# Substitutions in a nanobody against a Devosia DUF167 family protein

The target was a DUF167 family protein from an unclassified Devosia.

Target sequence: MPTSFEPTLPWRIDAAGLTLLVRVLPNAGRTALDEIMVLGDGRAALKLRVAAIPDKNKANDAVIAVLAQAMGISRSALRITSGATARLKTLHIAGDGPVLAARLAAALPASRDKTSH

Starting nanobody (both chains numbered sequentially): QVQLVESGGGLVQAGASLRLSCAASGSSGLRIIIAAGWYRQAPGKQRELVAAIHFFGRETNYADSVKGRFTISRDRAKNMVYLQMNSLKPEDTAVYYCNFLWRYGNQEKESWGQGTQVTVSS

Predicted structure:
């Protein structure tokens, strides 16, 4: 029974910082961090809602900008390490891994849906 | 370092409702709670999972015996987990323990509360 509920996180700490898996979802509203979701292969990803952006290489810049702002870190600390042309992207965030994980966790939106009743 | 305090237990009649609460305190800023749950243990029985919830997603897990009657919820900002227990039965009589799963770095740890008694009379 305990092994049937194994929560997964979309980030992992390494010696150089934090690796983060994100799933980019188009949204007519705001660009924002959303909740964590479980992918079909069992991995966890952080959903990012990205406002409709005219073409021209702006989606990756928007991903980096929203994460940097939410975590209170420099954009230069983030790079996309895979999935630059895909909705599922991996980023590396340079810095103190445990501190970065805590900042990211604090930046996730508070629960407000009906499942929190 | 993470200390848990359960509350909300008591003695009620069958068919009544109770709401259990569990608060985590004493944690450092680097400890991240990732899941919480409620377990129960009746006299002479093994501790069993009642319900569990992910702190960063929507995933929940319920024992078959409580599905449709019990609802787990959480408040990430307050480091709290709740169990709404409706349509209580005498078979629900047990000590209820909250459990938090948390991380420091990549290490996973868990903490347990001291328990709160729930007694359901027929």
């Amino acid at each position: 029974m305990p092994t049937s509920f194994e929560p997964t996180l979309p980030w992992r700490i390494d010696a150089a910082g934090l690796t983060l898996l994100v799933r980019v979802l188009p949204n007519a509203g705001r660009t924002a961090l959303d909740e964590i979701m479980v992918l079909g292969d069992g991995r966890a990803a952080l959903k990012l809602r990205v406002a409709a952006i005219p073409d021209k290489n702006k989606a990756n810049d928007a991903v980096i900008a929203v994460l940097a702002q939410a975590m209170g870190i420099s954009r230069s600390a983030l790079r996309i390490t895979s999935g630059a042309t895909a909705r599922l992207k991996t980023l590396h965030i340079a810095g103190d891994g445990p501190v970065l994980a805590a900042r990211l966790a604090a930046a996730l939106p508070a629960s407000r849906d009906k499942t929190s009743h | 370092q993470v200390q848990l305090v359960e509350s909300g237990g008591g003695l009620v009649q069958a068919g009544a409702s109770l709401r259990l609460s569990c608060a985590a305190s004493g944690s450092s800023g680097l400890r991240i709670i990732i899941a919480a749950g409620w377990y129960r243990q009746a006299p002479g029985k093994q501790r069993e999972l009642v319900a569990a919830i992910h702190f960063f997603g929507r995933e929940t897990n319920y024992a078959d015996s409580v599905k449709g009657r019990f609802t787990i919820s959480r408040d990430r900002a307050k480091n709290m987990v709740y169990l709404q227990m409706n349509s209580l039965k005498p078979e629900d009589t047990a000590v209820y323990y909250c459990n938090f799963l948390w991380r420091y770095g990549n290490q996973e740890k868990e903490s347990w509360g001291q328990g709160t008694q729930v007694t359901v009379s027929s």

All structures here were modeled, so every effect on binding is a prediction rather than a measurement.

Design 1. Glu59 to Thr: predicted binding held steady versus the baseline, the starting nanobody. In CDR2, Glu59 had only grazed the target's Phe5 and Val38. The shorter, uncharged threonine packed against Phe5, but this brought no clear benefit and was not kept.

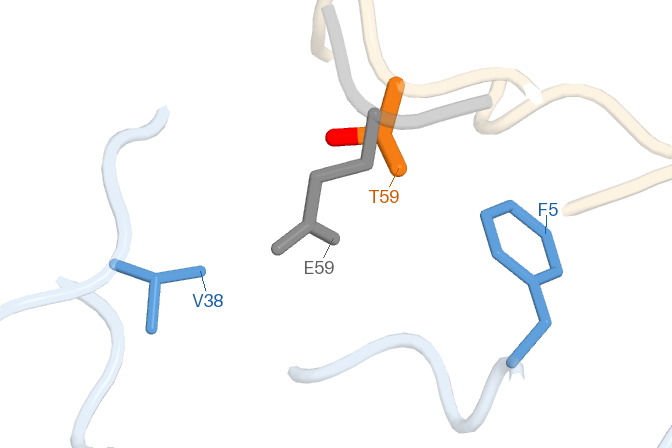
Glu59 to Thr beside the target's Phe5 and Val38, with the old side chain in gray, the new one in orange and target residues in blue. The close-ups each come from a single predicted structure, whose polar contacts are dashed; only those that persist from model to model count as bonds in the text.

Design 2. Following His54 to Ile and Phe56 to Leu, both in CDR2, predicted binding was reduced. His54 had rested on the target's Pro7 and hydrogen-bonded to its Thr8 backbone. Phe56 had lain among the target's hydrophobic Leu9, Trp11, Ile36, Ala105 and Leu108, with a backbone-to-backbone hydrogen bond to Ile36. The variant could not be placed reliably, and neither substitution could be blamed alone.

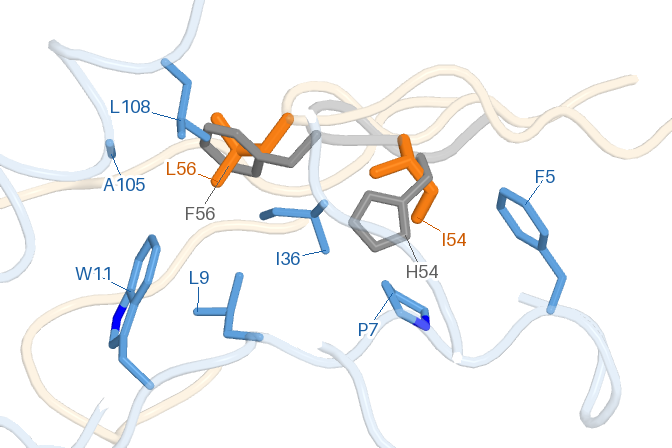
His54 to Ile and Phe56 to Leu near the target's Pro7, Leu9, Trp11 and Ile36.

Design 3. With Asn106 changed to Asp in CDR3, recognition of the target was predicted to deteriorate. Asn106 had packed against the target's Ile13 and hydrogen-bonded to its backbone. Aspartate has a similar shape but is charged and lacks the amide's hydrogen-bond donor, which may have suited this spot poorly. No dependable pose emerged to check that idea.

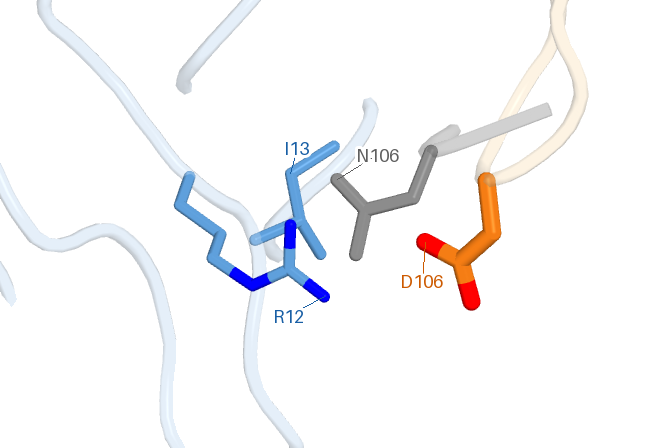
Asn106 to Asp, overlaid on the earlier pose, beside the target's Arg12 and Ile13.

Design 4. Phe56 to Val and Glu59 to Tyr: computed binding fell far below the baseline. The pair put a short, branched side chain in the hydrophobic patch around the target's Ile36 and a bulky ring near its Phe5. Valine may have underfilled the patch, or tyrosine crowded its neighbors, but the pose was too uncertain to tell.

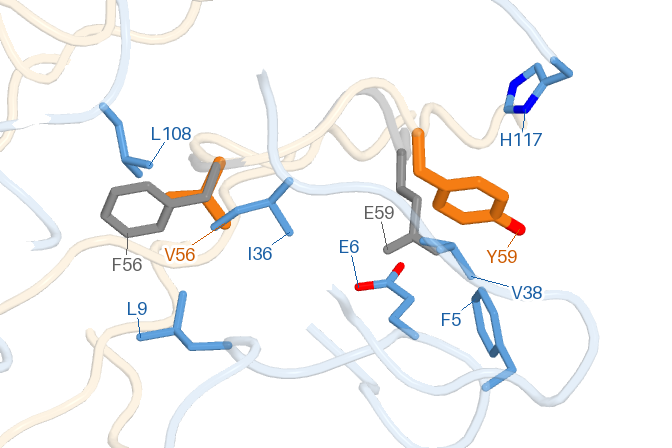
Phe56 to Val and Glu59 to Tyr near the target's Phe5, Leu9, Ile36 and Val38.

Design 5. Following Leu30 to Ala in CDR1, predicted binding was weaker. Leu30 had covered Pro98 and Val99 on a target helix, whereas alanine only brushed the target's Ala102. Small contacts came and went elsewhere, but the likeliest cause was the loss of nonpolar packing on that helix.

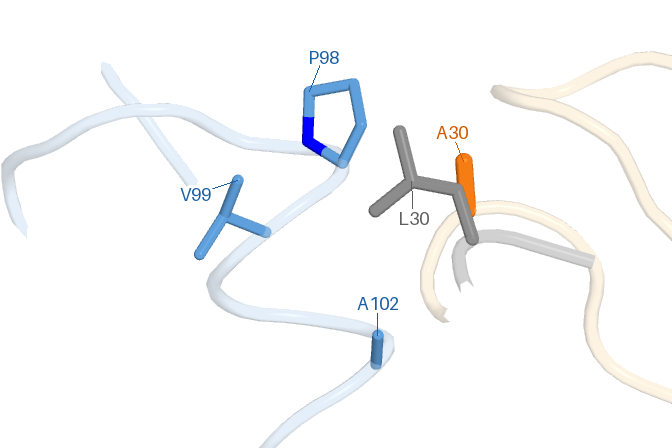
Leu30 to Ala beside the target's Pro98, Val99 and Ala102.

Design 6. With His54 changed to Ala and Lys109 to His, recognition was predicted to improve. Ala54 still packed on the target's Pro7 but gave up the hydrogen bond to its Thr8, while CDR3 position 109 made no lasting contact before or after. The binder's Ile34 and Leu101 loosened from Pro7, and Phe56 lost its backbone hydrogen bond. The contacts therefore did not explain the gain, though a smaller residue at 54 may have relieved crowding. Both substitutions entered the baseline.

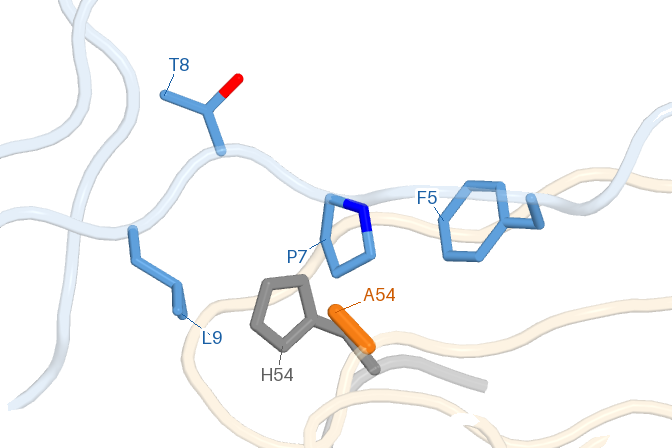
His54 to Ala beside the target's Phe5, Pro7, Thr8 and Leu9.

Design 7. Ile53 to Leu and Arg58 to Pro: modeled binding deteriorated sharply versus the new baseline. In CDR2, Ile53 had scarcely reached the target's Phe5, while Arg58 had formed a salt bridge with its Glu35. Proline removes that charge and constrains the backbone, making it the likelier culprit, but it was not tested alone and the variant had no trustworthy pose.

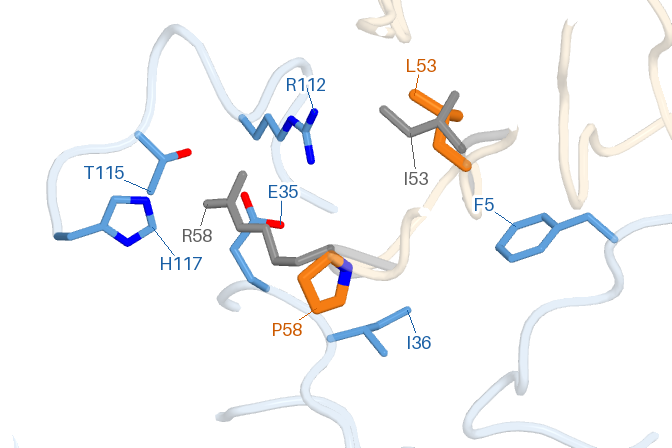
Ile53 to Leu and Arg58 to Pro, overlaid on the earlier pose, near the target's Phe5, Glu35 and Ile36.

Design 8. Following Gly105 to Leu and Glu110 to Arg in CDR3, predicted binding was essentially unaltered. Both original residues had lain at the fringe of the interface. Leu105 now packed on the target's Pro98, and Arg110 hydrogen-bonded to the backbone of its Phe5. The added contacts brought no net advantage, so the baseline stood.

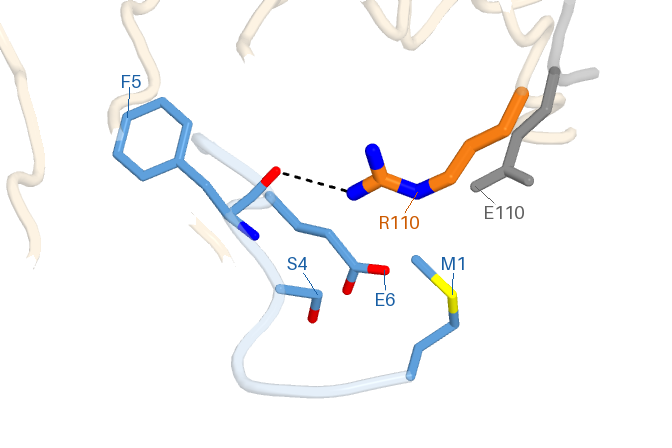
Glu110 to Arg near the target's Met1, Ser4, Phe5 and Glu6.

Design 9. With Ile34 changed to Gly and Ala54 to Thr, recognition was predicted to deteriorate greatly. Ile34 in CDR1 had lightly touched the target's Pro7 and Leu9, whereas glycine only grazed its Phe5, and Thr54 lost alanine's contact with Pro7. The pose shifted, parting the binder's Ala35 from Pro7 and its Phe56 from the target's Trp11. Together, the substitutions appeared to dismantle the seat for Pro7.

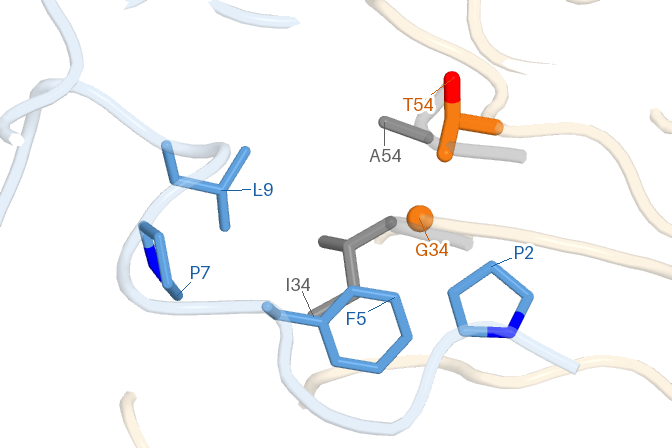
Ile34 to Gly and Ala54 to Thr near the target's Phe5, Pro7 and Leu9.

Design 10. Gly57 to Ala and Gly105 to Arg: predicted binding dropped below the baseline. Ala57 in CDR2 lost glycine's faint contact with the target's Ile36, and neighboring Phe56 came away from the target's Trp11. Arg105 packed on the target's Pro98, as leucine had. The CDR2 loop may have needed glycine's flexibility, although a cost from the arginine could not be excluded.

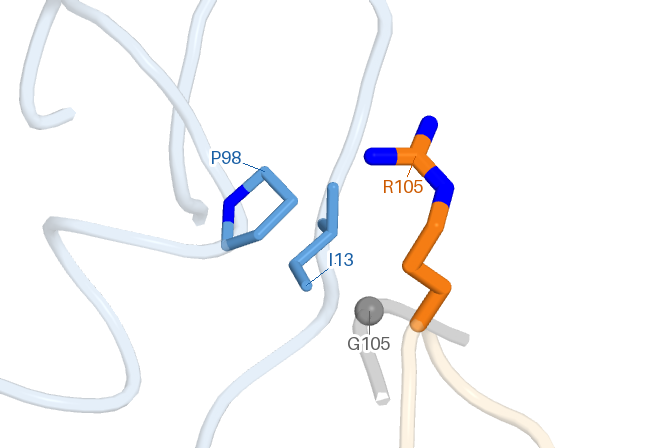
Gly105 to Arg beside the target's Ile13 and Pro98.

Design 11. Following Ile53 to Val and Glu59 to Arg, computed binding was about the same. Position 53 stayed in marginal contact with the target's Phe5. Arg59 packed on Phe5 as Glu59 did in this baseline, and traded a hydrogen bond to the target's Thr8 backbone for one to its Glu6 backbone. Charge at 59 seemed to matter little, and neither substitution was retained.

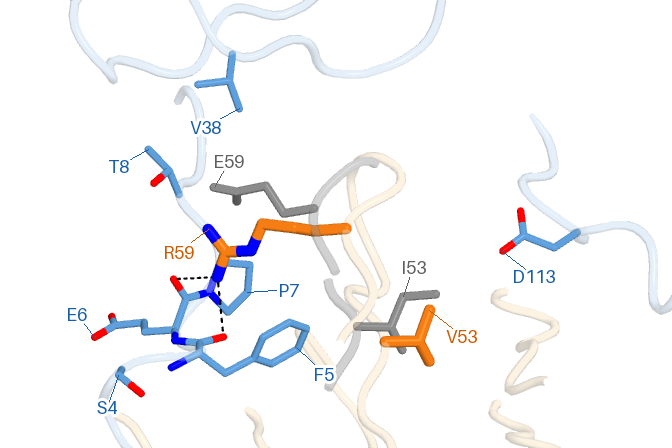
Ile53 to Val and Glu59 to Arg near the target's Phe5, Glu6 and Thr8.

Design 12. With Phe56 changed to Leu and Leu101 to Arg, recognition was predicted to improve. Leu56 gave up the target's Leu9 and Ala105 but kept its Trp11, Ile36 and Leu108, and restored the backbone hydrogen bond to Ile36. In CDR3, Leu101 had only skimmed the target's Phe5 and Pro7, whereas Arg101 hydrogen-bonded to the Phe5 backbone and formed a salt bridge with the target's Glu6. Either could have driven the gain, and both joined the baseline. Leu56 had also been in design 2, suggesting that Ile54 or the different background was the problem there.

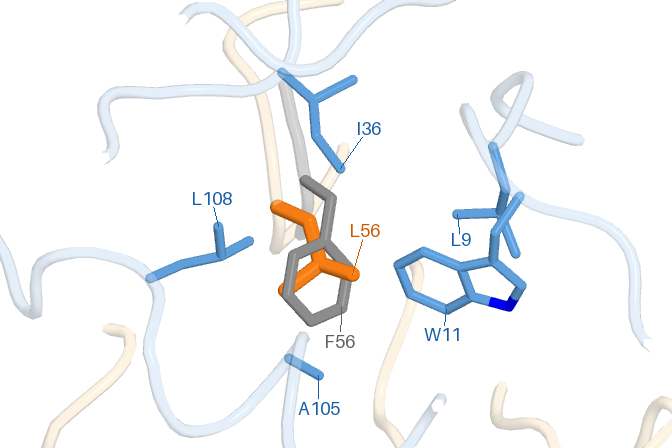
Phe56 to Leu among the target's Leu9, Trp11, Ile36, Ala105 and Leu108.

Design 13. Ala52 to Leu in CDR2: predicted binding deteriorated versus the updated baseline. Both residues packed on the target's Phe5, but with leucine the binder's Ala54 and Glu59 lost their packing on the target's Pro7. The extra bulk probably nudged this target segment out of place, and new contacts from the binder's Arg76 and Asn106 did not compensate.

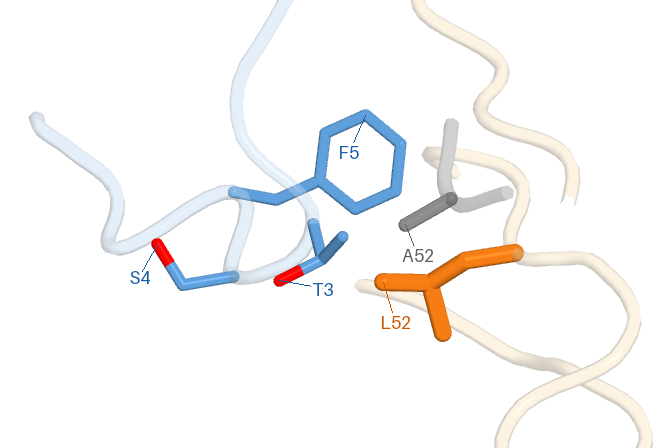
Ala52 to Leu beside the target's Thr3, Ser4 and Phe5.

Design 14. Following Glu59 to Gln, modeled binding was largely unchanged. Glu59 had by now packed on the target's Phe5, Pro7 and Val38, and glutamine kept only Val38. Meanwhile, the binder's Tyr39 and Trp112 picked up the target's Thr3 and Pro2, respectively. Position 59 again looked tolerant, and glutamate stayed.

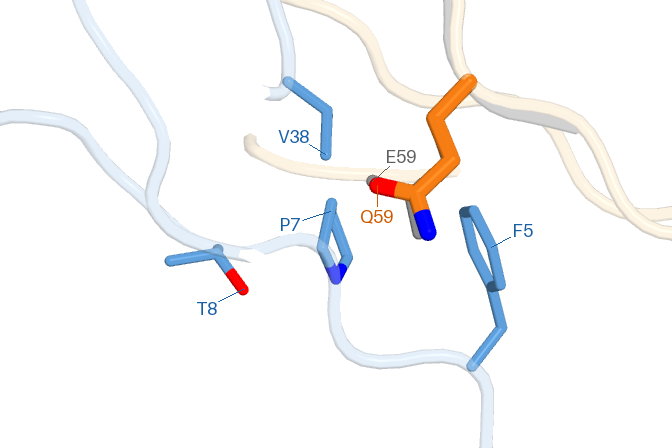
Glu59 to Gln near the target's Phe5, Pro7 and Val38.

Design 15. With Ile32 and Glu59 both changed to Trp, recognition was predicted to deteriorate severely. Trp32 in CDR1 kept isoleucine's contacts with the target's Trp11, Ala101, Ala102 and Ala105 and added its Leu9. Trp59 packed on the target's Glu6 and Pro7 and hydrogen-bonded to its Phe5 backbone. However, the pose moved, pulling the binder's Ala35 off Phe5 and Pro7 and its Leu30 off the target's Val99. One or both rings were probably too large for the existing fit.

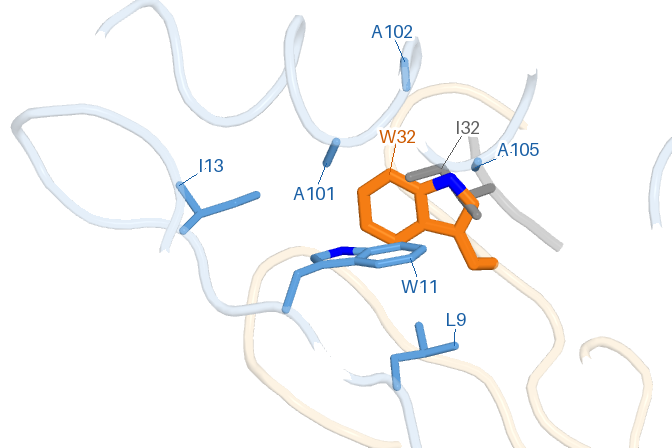
Ile32 to Trp among the target's Leu9, Trp11, Ala101, Ala102 and Ala105.

Design 16. Glu108 to Arg in CDR3: predicted binding improved over the baseline. Glu108 had sat close to the target's Glu6, pairing two negative charges. Arg108 hardly touched Glu6, but the binder's Arg103 now formed a salt bridge with it. The benefit likely came from removing repulsion and letting a neighbor engage, and the substitution was kept.

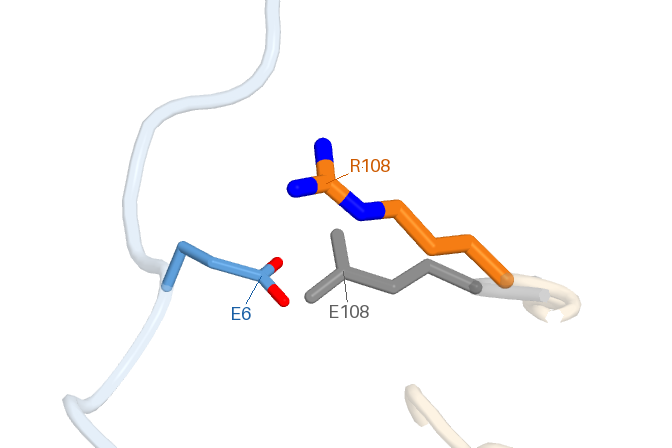
Glu108 to Arg near the target's Glu6.

Design 16 was the best overall, with a confidently modeled interface and predicted binding far better than at the start. It carried His54 to Ala, Phe56 to Leu, Leu101 to Arg, Glu108 to Arg and Lys109 to His.

Final nanobody: QVQLVESGGGLVQAGASLRLSCAASGSSGLRIIIAAGWYRQAPGKQRELVAAIAFLGRETNYADSVKGRFTISRDRAKNMVYLQMNSLKPEDTAVYYCNFRWRYGNQRHESWGQGTQVTVSS

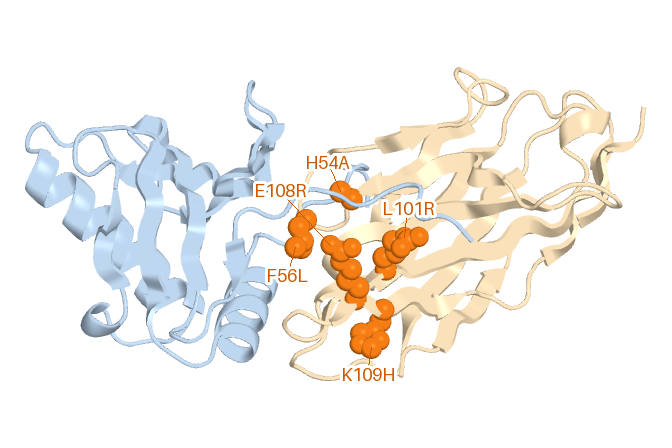
The final complex, with the target in pale blue, the binder in pale orange and side chains that differ from the start as orange spheres.

The predictions favored a binder that cradled the target's Phe5 and Pro7 with small side chains, namely alanines at 35, 52 and 54. Medium-sized hydrophobic residues suited the neighboring surfaces: Leu30 and Ile32 against the target helix bearing Val99 and Ala102, Ile34 against the target's Leu9, and Leu56 against its Trp11, Ile36 and Leu108. They also favored positive charge facing the target's acidic residues, with Arg58 at Glu35 and arginines at 101, 103 and 108 around Glu6, and a neutral Asn106 beside the target's Ile13. Binder position 59 accepted several polar side chains.

The predictions disfavored extra bulk at binder position 52, trimming Leu30, and acidic residues at 106 or 108. On weaker evidence from paired substitutions, they also argued against branched residues at 54, large aromatics at 32 or 59, glycine at 34, valine at 56, proline at 58 and replacing Gly57.